Biochemist: The site on this gammaproteobacterial cytochrome c4 mixes aromatic and aliphatic side chains with charged groups and exposed loop backbone. How does a small helical binder cover the greasy parts without leaving the polar ones unsatisfied?

The target sequence is MLIHNKSIVLTIIMTLSPMALADDLGQTIVMQGNGKGAMACSICHGASGAGQAQAAFPKLAGLDPEYMQKQLEDFTTAKRNNPVMSPIAKALTKEEAVAVSSYFAQMPTPAPASANVDEPLIQAGKRLAEEGNWANDIPSCFACHGTNANGIGANFPALAGQHASYIEQQLNAWRSGQRSNDPNQLMASVSQRLSEAEIKAVSAFLANLSVTEH

The 74-residue starting binder is MSEAEEILLVFLKYLKKHKKKTGDEEETEKVKKKIIKYYLKFISGFDEDDEEQKEEMEEIEEKLEKIFNDYLKQ

In silico complex, binder last:
């Protein structure tokens, strides 16, 4: 009677590292809030950082942590005003903002929502993102946001798979001046040159763009 | 590579592809000048309407023009 089971006894050697202990702060705030006026981030952004398209709550999973830290800082100032995020950001300490940003940055980027969107609209958005519209002084989105909109550093976040409603909302916020935290007014300049049709097209294309591995 | 260097390289590659696609030297020159204006705005916040900055930026613009022209010859 030889029962081996079976189990590969997975000896899970969990080494508690200083990094794992620091991550408890970010996870706690994301799942439970900080008890000082910052509600749980997951209520709006989801436990997986997927956001919510219908409310224009962005995906945060996999974004650059320094980008997110900067946005949280800027929400506490006139540079980026939002009636939902500004009070939440003001209730976070700098250490807490770093911790939640690190926690979301470590998450895998969610796949785009499956959508059978208007194919001519997607193709118009693709042309704009890849080539721009130089007749109207609009550079390609990929020139700054990276090939396939995967992001370039802390100032040019990934856009691939971000909710179209969020992208549209941000482009309009730059056009109106409600958002002015873009480096050297680059996004304000682009947003002011885009037509409403171009905003819809590029937002739809980017929202359906899968993150590519490199 | 820094953000500035990575974006410059993307613009260089774009303009070279654009030149090959169109074969139009006048159009390529026009797009090149627009790209350089955007890149200057990125690295320095320079706006061509700011007369106080104009002389400082002309030297950088000339260097960028040379960089773009040299890349297009490859």
């Amino acid at each position: 009677m030889l029962i081996h089971n079976k189990s590969i006894v997975l000896t899970i050697i969990m080494t508690l590292s200083p990094m794992a202990l620091a991550d408890d702060l970010g996870q706690t705030i994301v799942m439970q809030g900080n008890g000082k006026g910052a509600m749980a981030c997951s209520i709006c952004h989801g436990a997986s950082g997927a956001g919510q398209a219908q409310a224009a709550f962005p995906k945060l999973a996999g974004l650059d942590p320094e980008y997110m830290q900067k946005q949280l800082e800027d929400f506490t100032t006139a540079k980026r005003n939002n009636p939902v995020m500004s009070p939440i950001a003001k209730a976070l300490t700098k250490e807490e903002a770093v911790a939640v940003s690190s926690y979301f940055a470590q998450m895998p980027t969610p796949a785009p929502a499956s959508a059978n969107v208007d194919e001519p609209l997607i193709q118009a958005g693709k042309r704009l993102a890849e080539e721009g519209n130089w007749a109207n002084d609009i550079p390609s989105c990929f020139a700054c946001h990276g090939t396939n909109a995967n992001g370039i550093g802390a100032n040019f976040p990934a856009l691939a798979g971000q909710h179209a409603s969020y992208i549209e909302q941000q482009l309009n916020a730059w056009r109106s001046g409600q958002r002015s935290n873009d480096p050297n007014q680059l996004m304000a300049s682009v947003s002011q040159r885009l037509s409403e049709a171009e905003i819809k097209a590029v937002s739809a294309f980017l929202a359906n763009l899968s993150v590519t591995e490199h | 590579m820094s953000e500035a260097e990575e974006i410059l390289l993307v613009f260089l590659k774009y303009l070279k592809k654009h030149k090959k696609k169109t074969g139009d030297e006048e159009e390529t020159e026009k797009v090149k000048k627009k790209i350089i204006k955007y890149y200057l705005k990125f690295i320095s916040g320079f706006d061509e309407d700011d007369e106080e900055q104009k002389e400082e930026m002309e030297e950088i613009e000339e260097k960028l023009e040379k960089i773009f022209n040299d890349y297009l010859k490859q």

Structural biologist: It lays two helices across a surface made largely of loops. Every substitution is in the binder, and residues numbered above 100 belong to the target. All structures and effects here are computed, and none is confirmed by experiment.

Biochemist: With the starting design as the baseline, what does p.Ile7Ser/p.Lys21Tyr do?

Structural biologist: In the first helix, Ile7 rests against target Cys144 and Phe156, and Lys21 forms a salt bridge with Glu131. The modelled interaction gets weaker, and the variant has no reliable placement. Losing either the hydrophobic packing or the charge pair could be responsible.

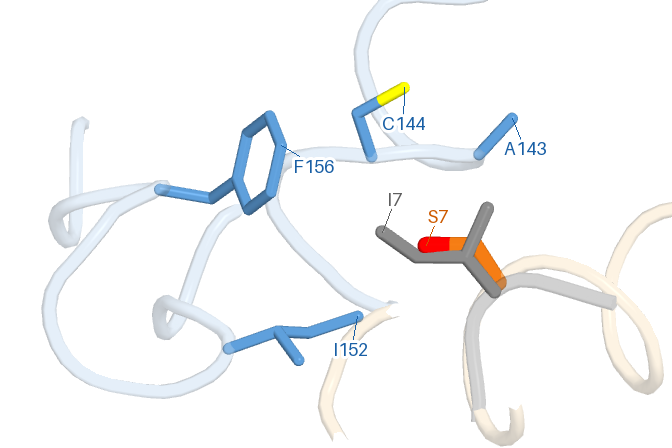
Binder p.Ile7Ser, overlaid on the baseline pose near target Cys144 and Phe156, with the old side chain gray, the new one orange and target residues blue. Throughout, dashed lines are the polar contacts of just the one model drawn; only those that persist from model to model count as bonds in the text.

Biochemist: What about removing a ring with p.Phe11Ala?

Structural biologist: Phe11, in the first helix, touches target Ala143. The substitution is predicted to be tolerated. Alanine makes no persistent contact, and binder Tyr38 loses its packing against Trp134, so neither contact seems essential in this setting. The baseline keeps Phe11.

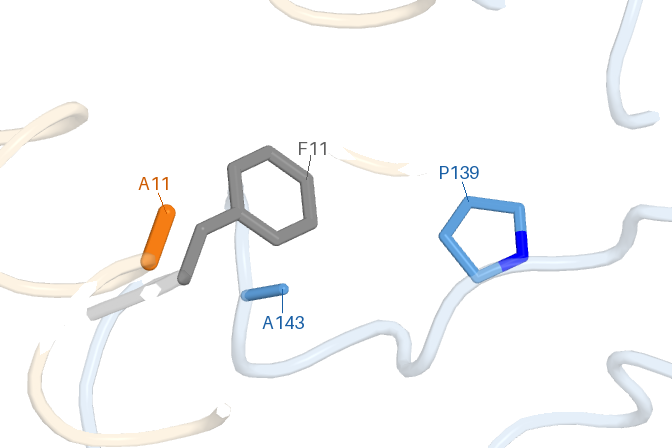
Binder p.Phe11Ala beside target Pro139 and Ala143.

Biochemist: And p.Lys41Gln, in the second helix?

Structural biologist: Lys41 lies against target Leu186, and its backbone hydrogen-bonds to Asn184. Predicted affinity is essentially unchanged. Glutamine keeps those contacts and adds hydrogen bonds to Ser189 and the Asn184 backbone, while binder Tyr38 reaches Val190. The new bonds may only repay the cost of displacing water. Lysine stays.

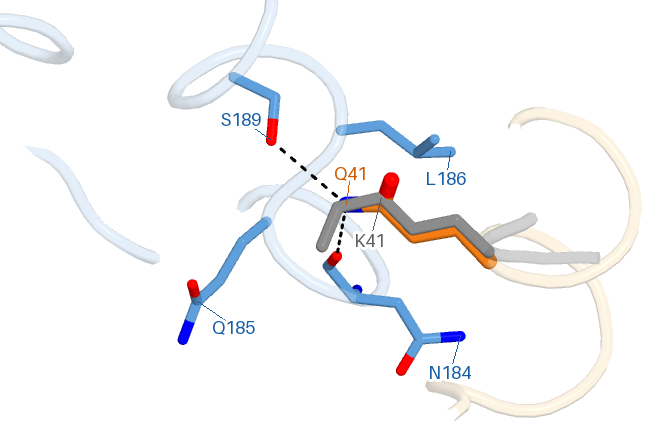
Binder p.Lys41Gln with target Asn184, Leu186 and Ser189.

Biochemist: The next round combines p.Ile7Asn/p.Val31Phe.

Structural biologist: Ile7 covers target Cys144 and Phe156, while Val31, in the second helix, meets Trp134. The predicted effect is negative, with no dependable binding geometry. An amide may suit the nonpolar patch poorly, or phenylalanine may crowd the tryptophan; this pair cannot separate the two.

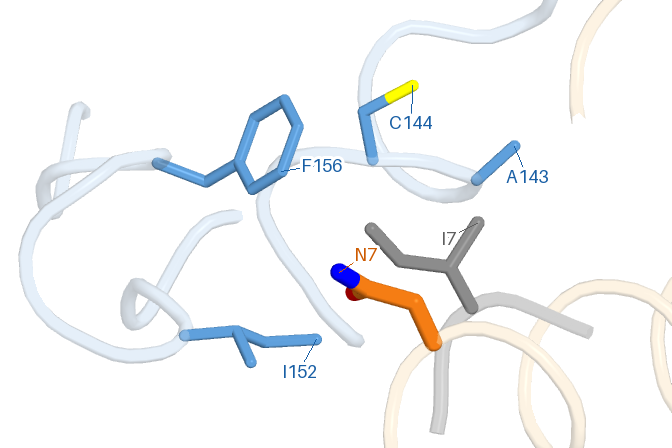
Binder p.Ile7Asn near target Cys144, Ile152 and Phe156.

Biochemist: What happens when a glycine gains a side chain, as in p.Gly45Tyr?

Structural biologist: Gly45 sits in a binder loop and just grazes target Asn184. Tyrosine is predicted to weaken binding, and the binder's position becomes uncertain. Perhaps the loop has little room, or needs backbone angles that glycine adopts most easily.

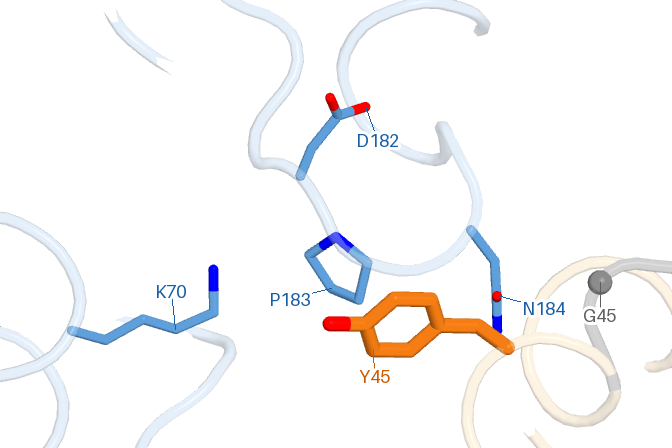
Binder p.Gly45Tyr, overlaid on the baseline pose near target Lys70, Asp182, Pro183 and Asn184.

Biochemist: And introducing a glycine, with p.Lys41Gly?

Structural biologist: That removes the side chain lying on target Leu186, though the backbone could in principle still bond to Asn184. Predicted affinity falls, and no clear pose emerges. Since glutamine is tolerated, the charge seems dispensable. Glycine more likely costs packing or helix stability.

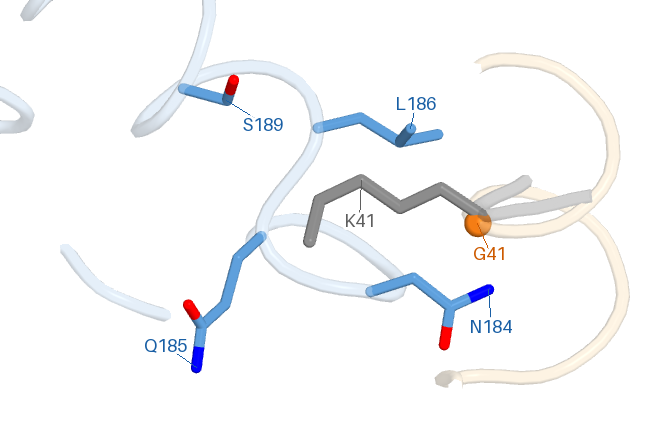
Binder p.Lys41Gly beside target Asn184, Leu186 and Ser189.

Biochemist: How does the charge reversal p.Glu3Lys fare?

Structural biologist: Glu3, early in the first helix, nestles against target Ile152, Asn155 and Phe156. It hydrogen-bonds to the Asn155 side chain and the backbone of Ala154 and Asn155. Lysine is predicted to be damaging, leaving no trustworthy pose. A carboxylate accepts hydrogen bonds whereas lysine's ammonium group donates them, so it probably mismatches this loop.

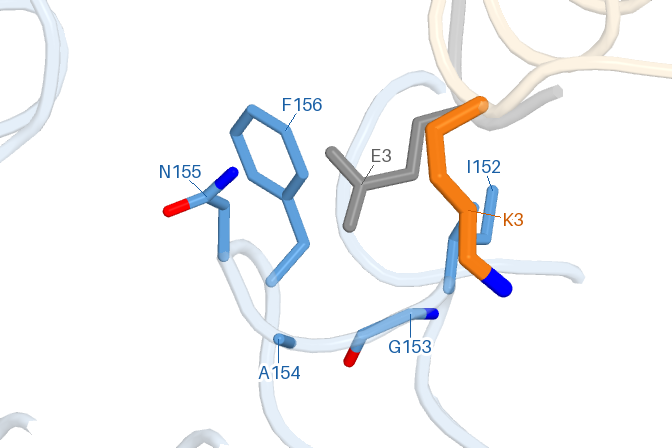
Binder p.Glu3Lys, overlaid on the baseline pose at the target loop from Ile152 to Phe156.

Biochemist: Suppose that position stays acidic, in p.Glu3Asp/p.Lys34Gly?

Structural biologist: Glu3 holds that same loop. Lys34, in the second helix, lies along target Trp134, bonds to its backbone and pairs with Asp137. The modelled interaction weakens, and the arrangement is unresolved. Aspartate may be too short, but glycine also removes a salt bridge and could loosen the helix.

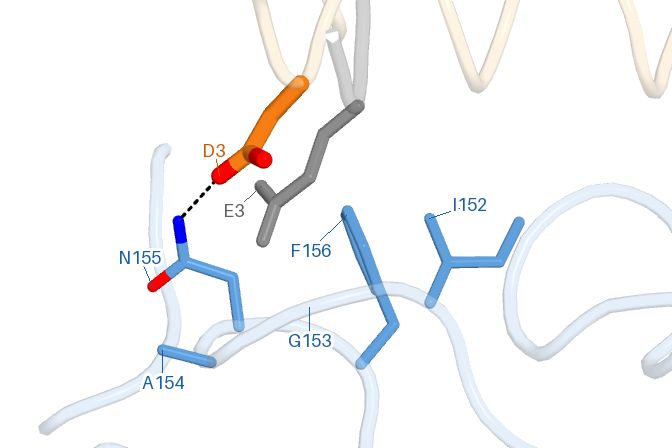
Binder p.Glu3Asp near target Ile152, Ala154, Asn155 and Phe156.

Biochemist: Back in the binder loop, what about p.Gly45Gln?

Structural biologist: Glycine offers only its glancing contact with target Asn184, yet the predicted effect is again negative, with no settled placement. That both a flexible amide and an aromatic ring do worse suggests a need for glycine's small size or conformational freedom.

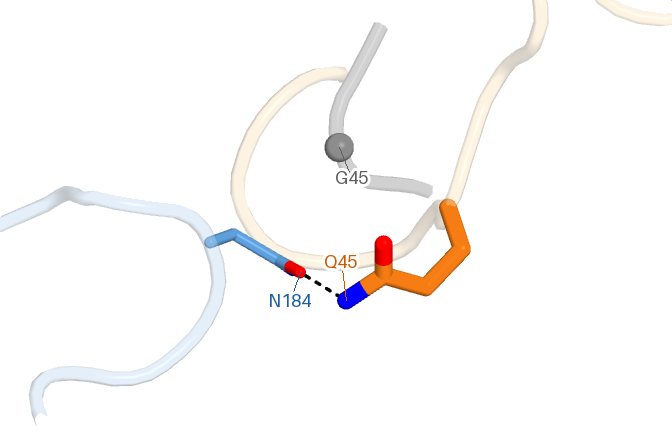
Binder p.Gly45Gln beside target Asn184.

Biochemist: Still on the starting design, what does p.Lys21Arg give?

Structural biologist: Lys21 pairs with target Glu131, and with arginine the predicted affinity rises. The salt bridge persists, and binder Ile43 now touches Leu186. The broader guanidinium group may meet the carboxylate more comfortably, though the contacts don't establish the cause. This becomes the baseline.

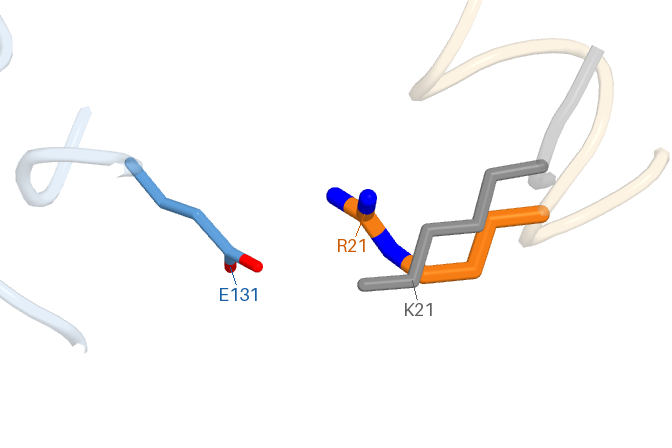
Binder p.Lys21Arg with target Glu131.

Biochemist: From there, how about p.Lys34Ile/p.Phe42Trp?

Structural biologist: In this baseline Lys34 contacts target Trp134 and Asp137. Phe42, in the second helix, sits against Leu186 and Ser189, its backbone bonded to Asn184. The modelled interaction gets much weaker, with no credible docking. The lost salt bridge, the bulkier ring or both could explain it.

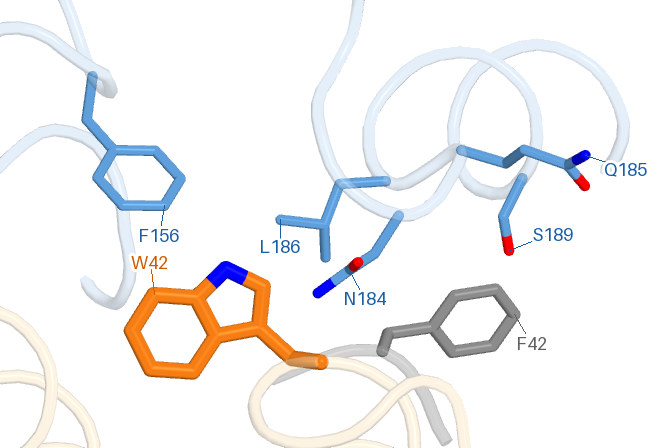
Binder p.Phe42Trp, overlaid on the baseline pose near target Phe156, Asn184, Leu186 and Ser189.

Biochemist: And p.Glu3Asp/p.Tyr38His?

Structural biologist: Glu3 bonds to target Asn155 and packs along its loop, while Tyr38, in the second helix, spans Trp134, Pro139 and Leu186. Predicted affinity falls sharply, and new contacts can't be assigned reliably. Histidine may be too small and polar for that patch. Aspartate appears in both this and an earlier weaker variant, but never alone, so its share is unknown.

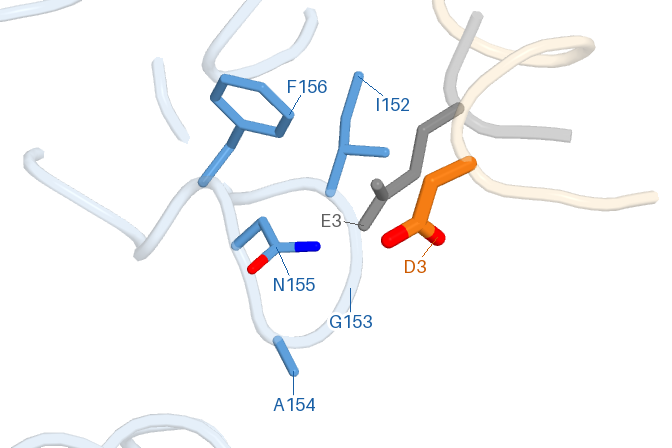
Binder p.Glu3Asp against target residues Ile152 through Phe156.

Biochemist: What comes of p.Glu6Asn/p.Phe42Leu?

Structural biologist: Glu6, in the first helix, leans on target Ile152, and Phe42 contacts Asn184, Leu186 and Ser189. The pair is predicted to be severely damaging and yields no well-defined complex. Both side chains shrink, so lost surface coverage is plausible at either position.

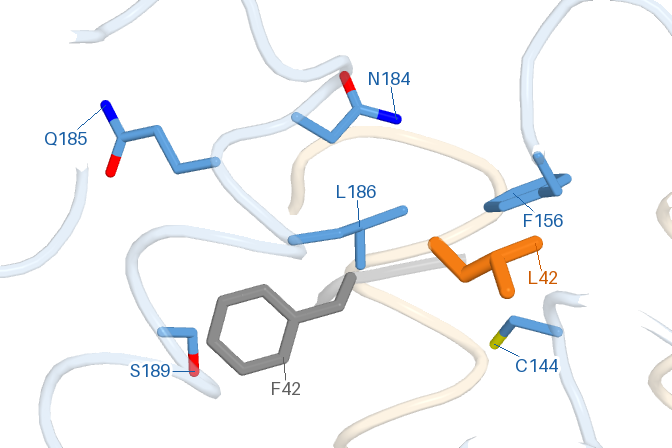
Binder p.Phe42Leu near target Phe156, Asn184, Leu186 and Ser189.

Biochemist: The next round is p.Val10Asn.

Structural biologist: Val10, in the first helix, makes a nonpolar contact with target Ala143. Asparagine is predicted to strengthen binding greatly. It keeps that packing and hydrogen-bonds to the Ala143 backbone, probably satisfying a polar group that valine cannot. Elsewhere, binder Glu3 reaches Gly153, and binder Tyr14 and Lys34 regain bonds to the backbone of Glu131 and Trp134, respectively, which suggests better seating overall. Asn10 joins Arg21 in the baseline.

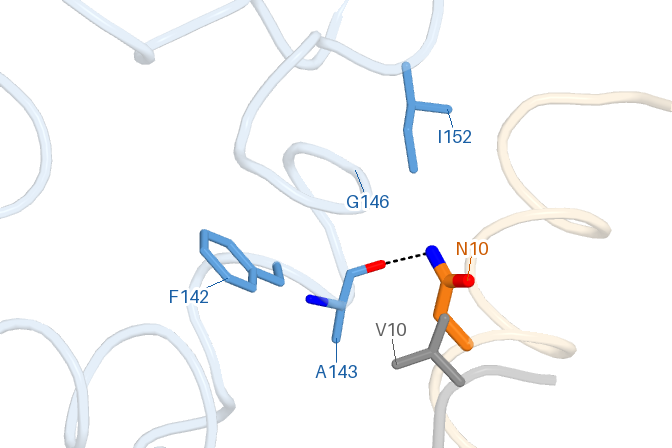
Binder p.Val10Asn with target Phe142, Ala143, Gly146 and Ile152.

Biochemist: What if a hydroxyl moves between rings, with p.Tyr38Phe/p.Phe42Tyr?

Structural biologist: Tyr38 now touches target Trp134 and Pro139. Phe42 lies against Gln185, Leu186 and Ser189, with its backbone bond to Asn184. The exchange is predicted to be advantageous. Those contacts remain, Phe38 adds Leu186 and Val190, and Tyr42 hydrogen-bonds to Ser189 and Arg193. Each ring seems better matched to the polarity around it, although the gain can only be credited to the pair. Both carry forward.

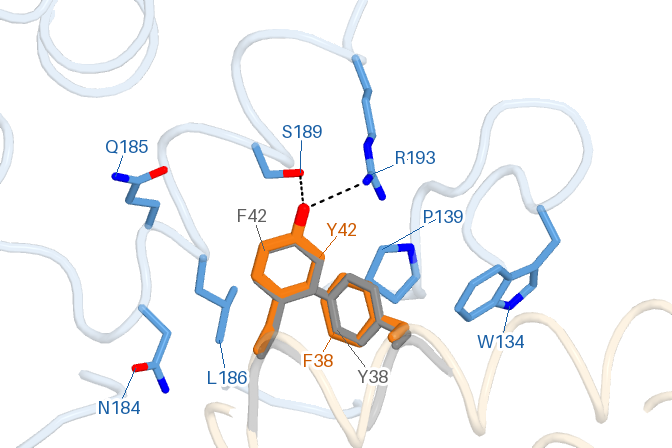
Binder p.Tyr38Phe/p.Phe42Tyr among target Trp134, Pro139, Leu186, Ser189 and Arg193.

Biochemist: What does p.Asp24Asn do?

Structural biologist: Asp24 is in a binder loop with no lasting target contact. Predicted affinity holds about level. Asparagine finds no partner either, so this charge probably matters little to the interface. The baseline retains aspartate.

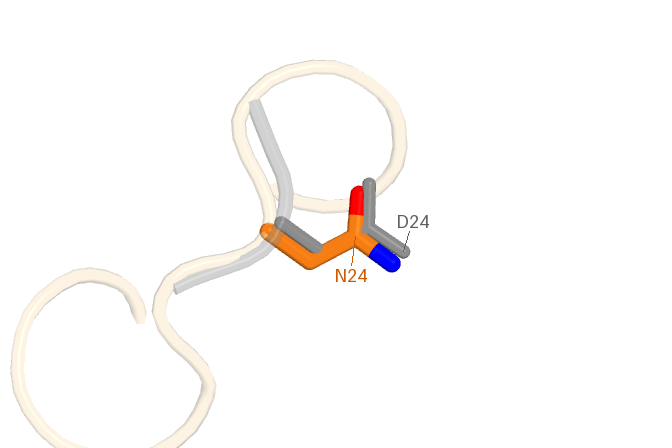
Binder p.Asp24Asn, with no target residue close enough to draw.

Biochemist: And p.Tyr42Thr?

Structural biologist: Tyr42 covers target Gln185, Leu186 and Ser189 and bonds to Ser189 and Arg193. The modelled interaction gets weaker. Threonine keeps only the Leu186 contact and the backbone bond to Asn184. It has a hydroxyl too, but apparently lacks the reach and surface that the ring supplies. Tyrosine stays.

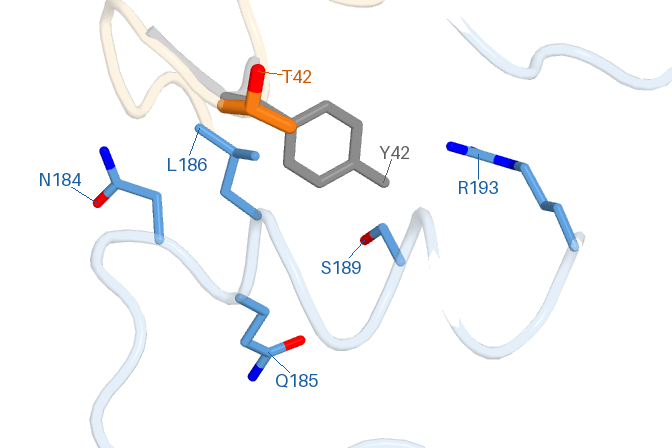
Binder p.Tyr42Thr with target Asn184, Leu186, Ser189 and Arg193.

Biochemist: How does p.Phe11Asp/p.Phe38Tyr compare with the baseline?

Structural biologist: Phe11 by now touches target Trp134, Pro139 and Ala143, and Phe38 spans Trp134, Pro139, Leu186 and Val190. The predicted effect is negative. Asp11 merely brushes Ala143, and Tyr38 lacks the Leu186 and Val190 contacts. Added polarity on a hydrophobic patch is a likely cost. Alanine's earlier tolerance at position 11 cautions against blaming the missing ring alone. Neither substitution is kept.

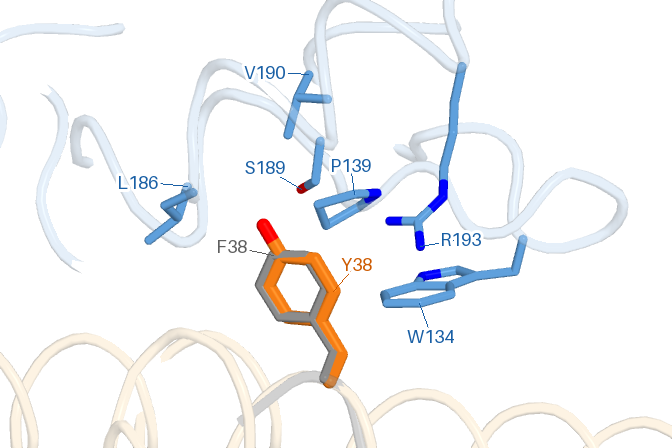
Binder p.Phe38Tyr near target Trp134, Pro139, Leu186 and Val190.

Biochemist: Which design comes out best overall?

Structural biologist: The one carrying p.Val10Asn/p.Lys21Arg/p.Tyr38Phe/p.Phe42Tyr. Its interface is confidently modelled, and its predicted binding is far stronger than that of the start.

Its sequence is MSEAEEILLNFLKYLKKHKKRTGDEEETEKVKKKIIKFYLKYISGFDEDDEEQKEEMEEIEEKLEKIFNDYLKQ

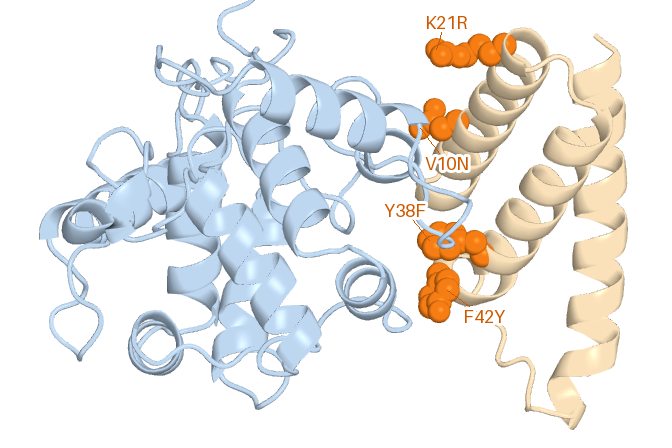
The whole final complex, with the target pale blue, the binder pale orange and side chains that differ from the start as orange spheres.

Biochemist: So what does this target want from a binder?

Structural biologist: The predictions favor hydrophobic packing bordered by well-placed hydrogen bonds, often to the target's backbone. On the binder's first helix, that means glutamate at 3 for the Asn155 loop, a nonpolar residue at 7 for Cys144 and Phe156, and asparagine at 10 for Ala143, the substitution with the largest predicted gain. Target Trp134 is surrounded by binder Phe11, Tyr14, Val31, Lys34, Ile35 and Phe38, with Lys34 also pairing with Asp137. On the second helix, a plain aromatic ring at 38 is favored together with a tyrosine at 42 that reaches Ser189 and Arg193. Arginine is preferred at 21, although its salt bridge is absent from the final modelled contacts.

The predictions argue against lysine at 3, glycine at 41, threonine at 42 and large side chains in place of Gly45. Less certainly, because the evidence comes from paired substitutions, they also disfavor polar residues at 7, an acid at 11, shortening Glu3 and removing Lys34.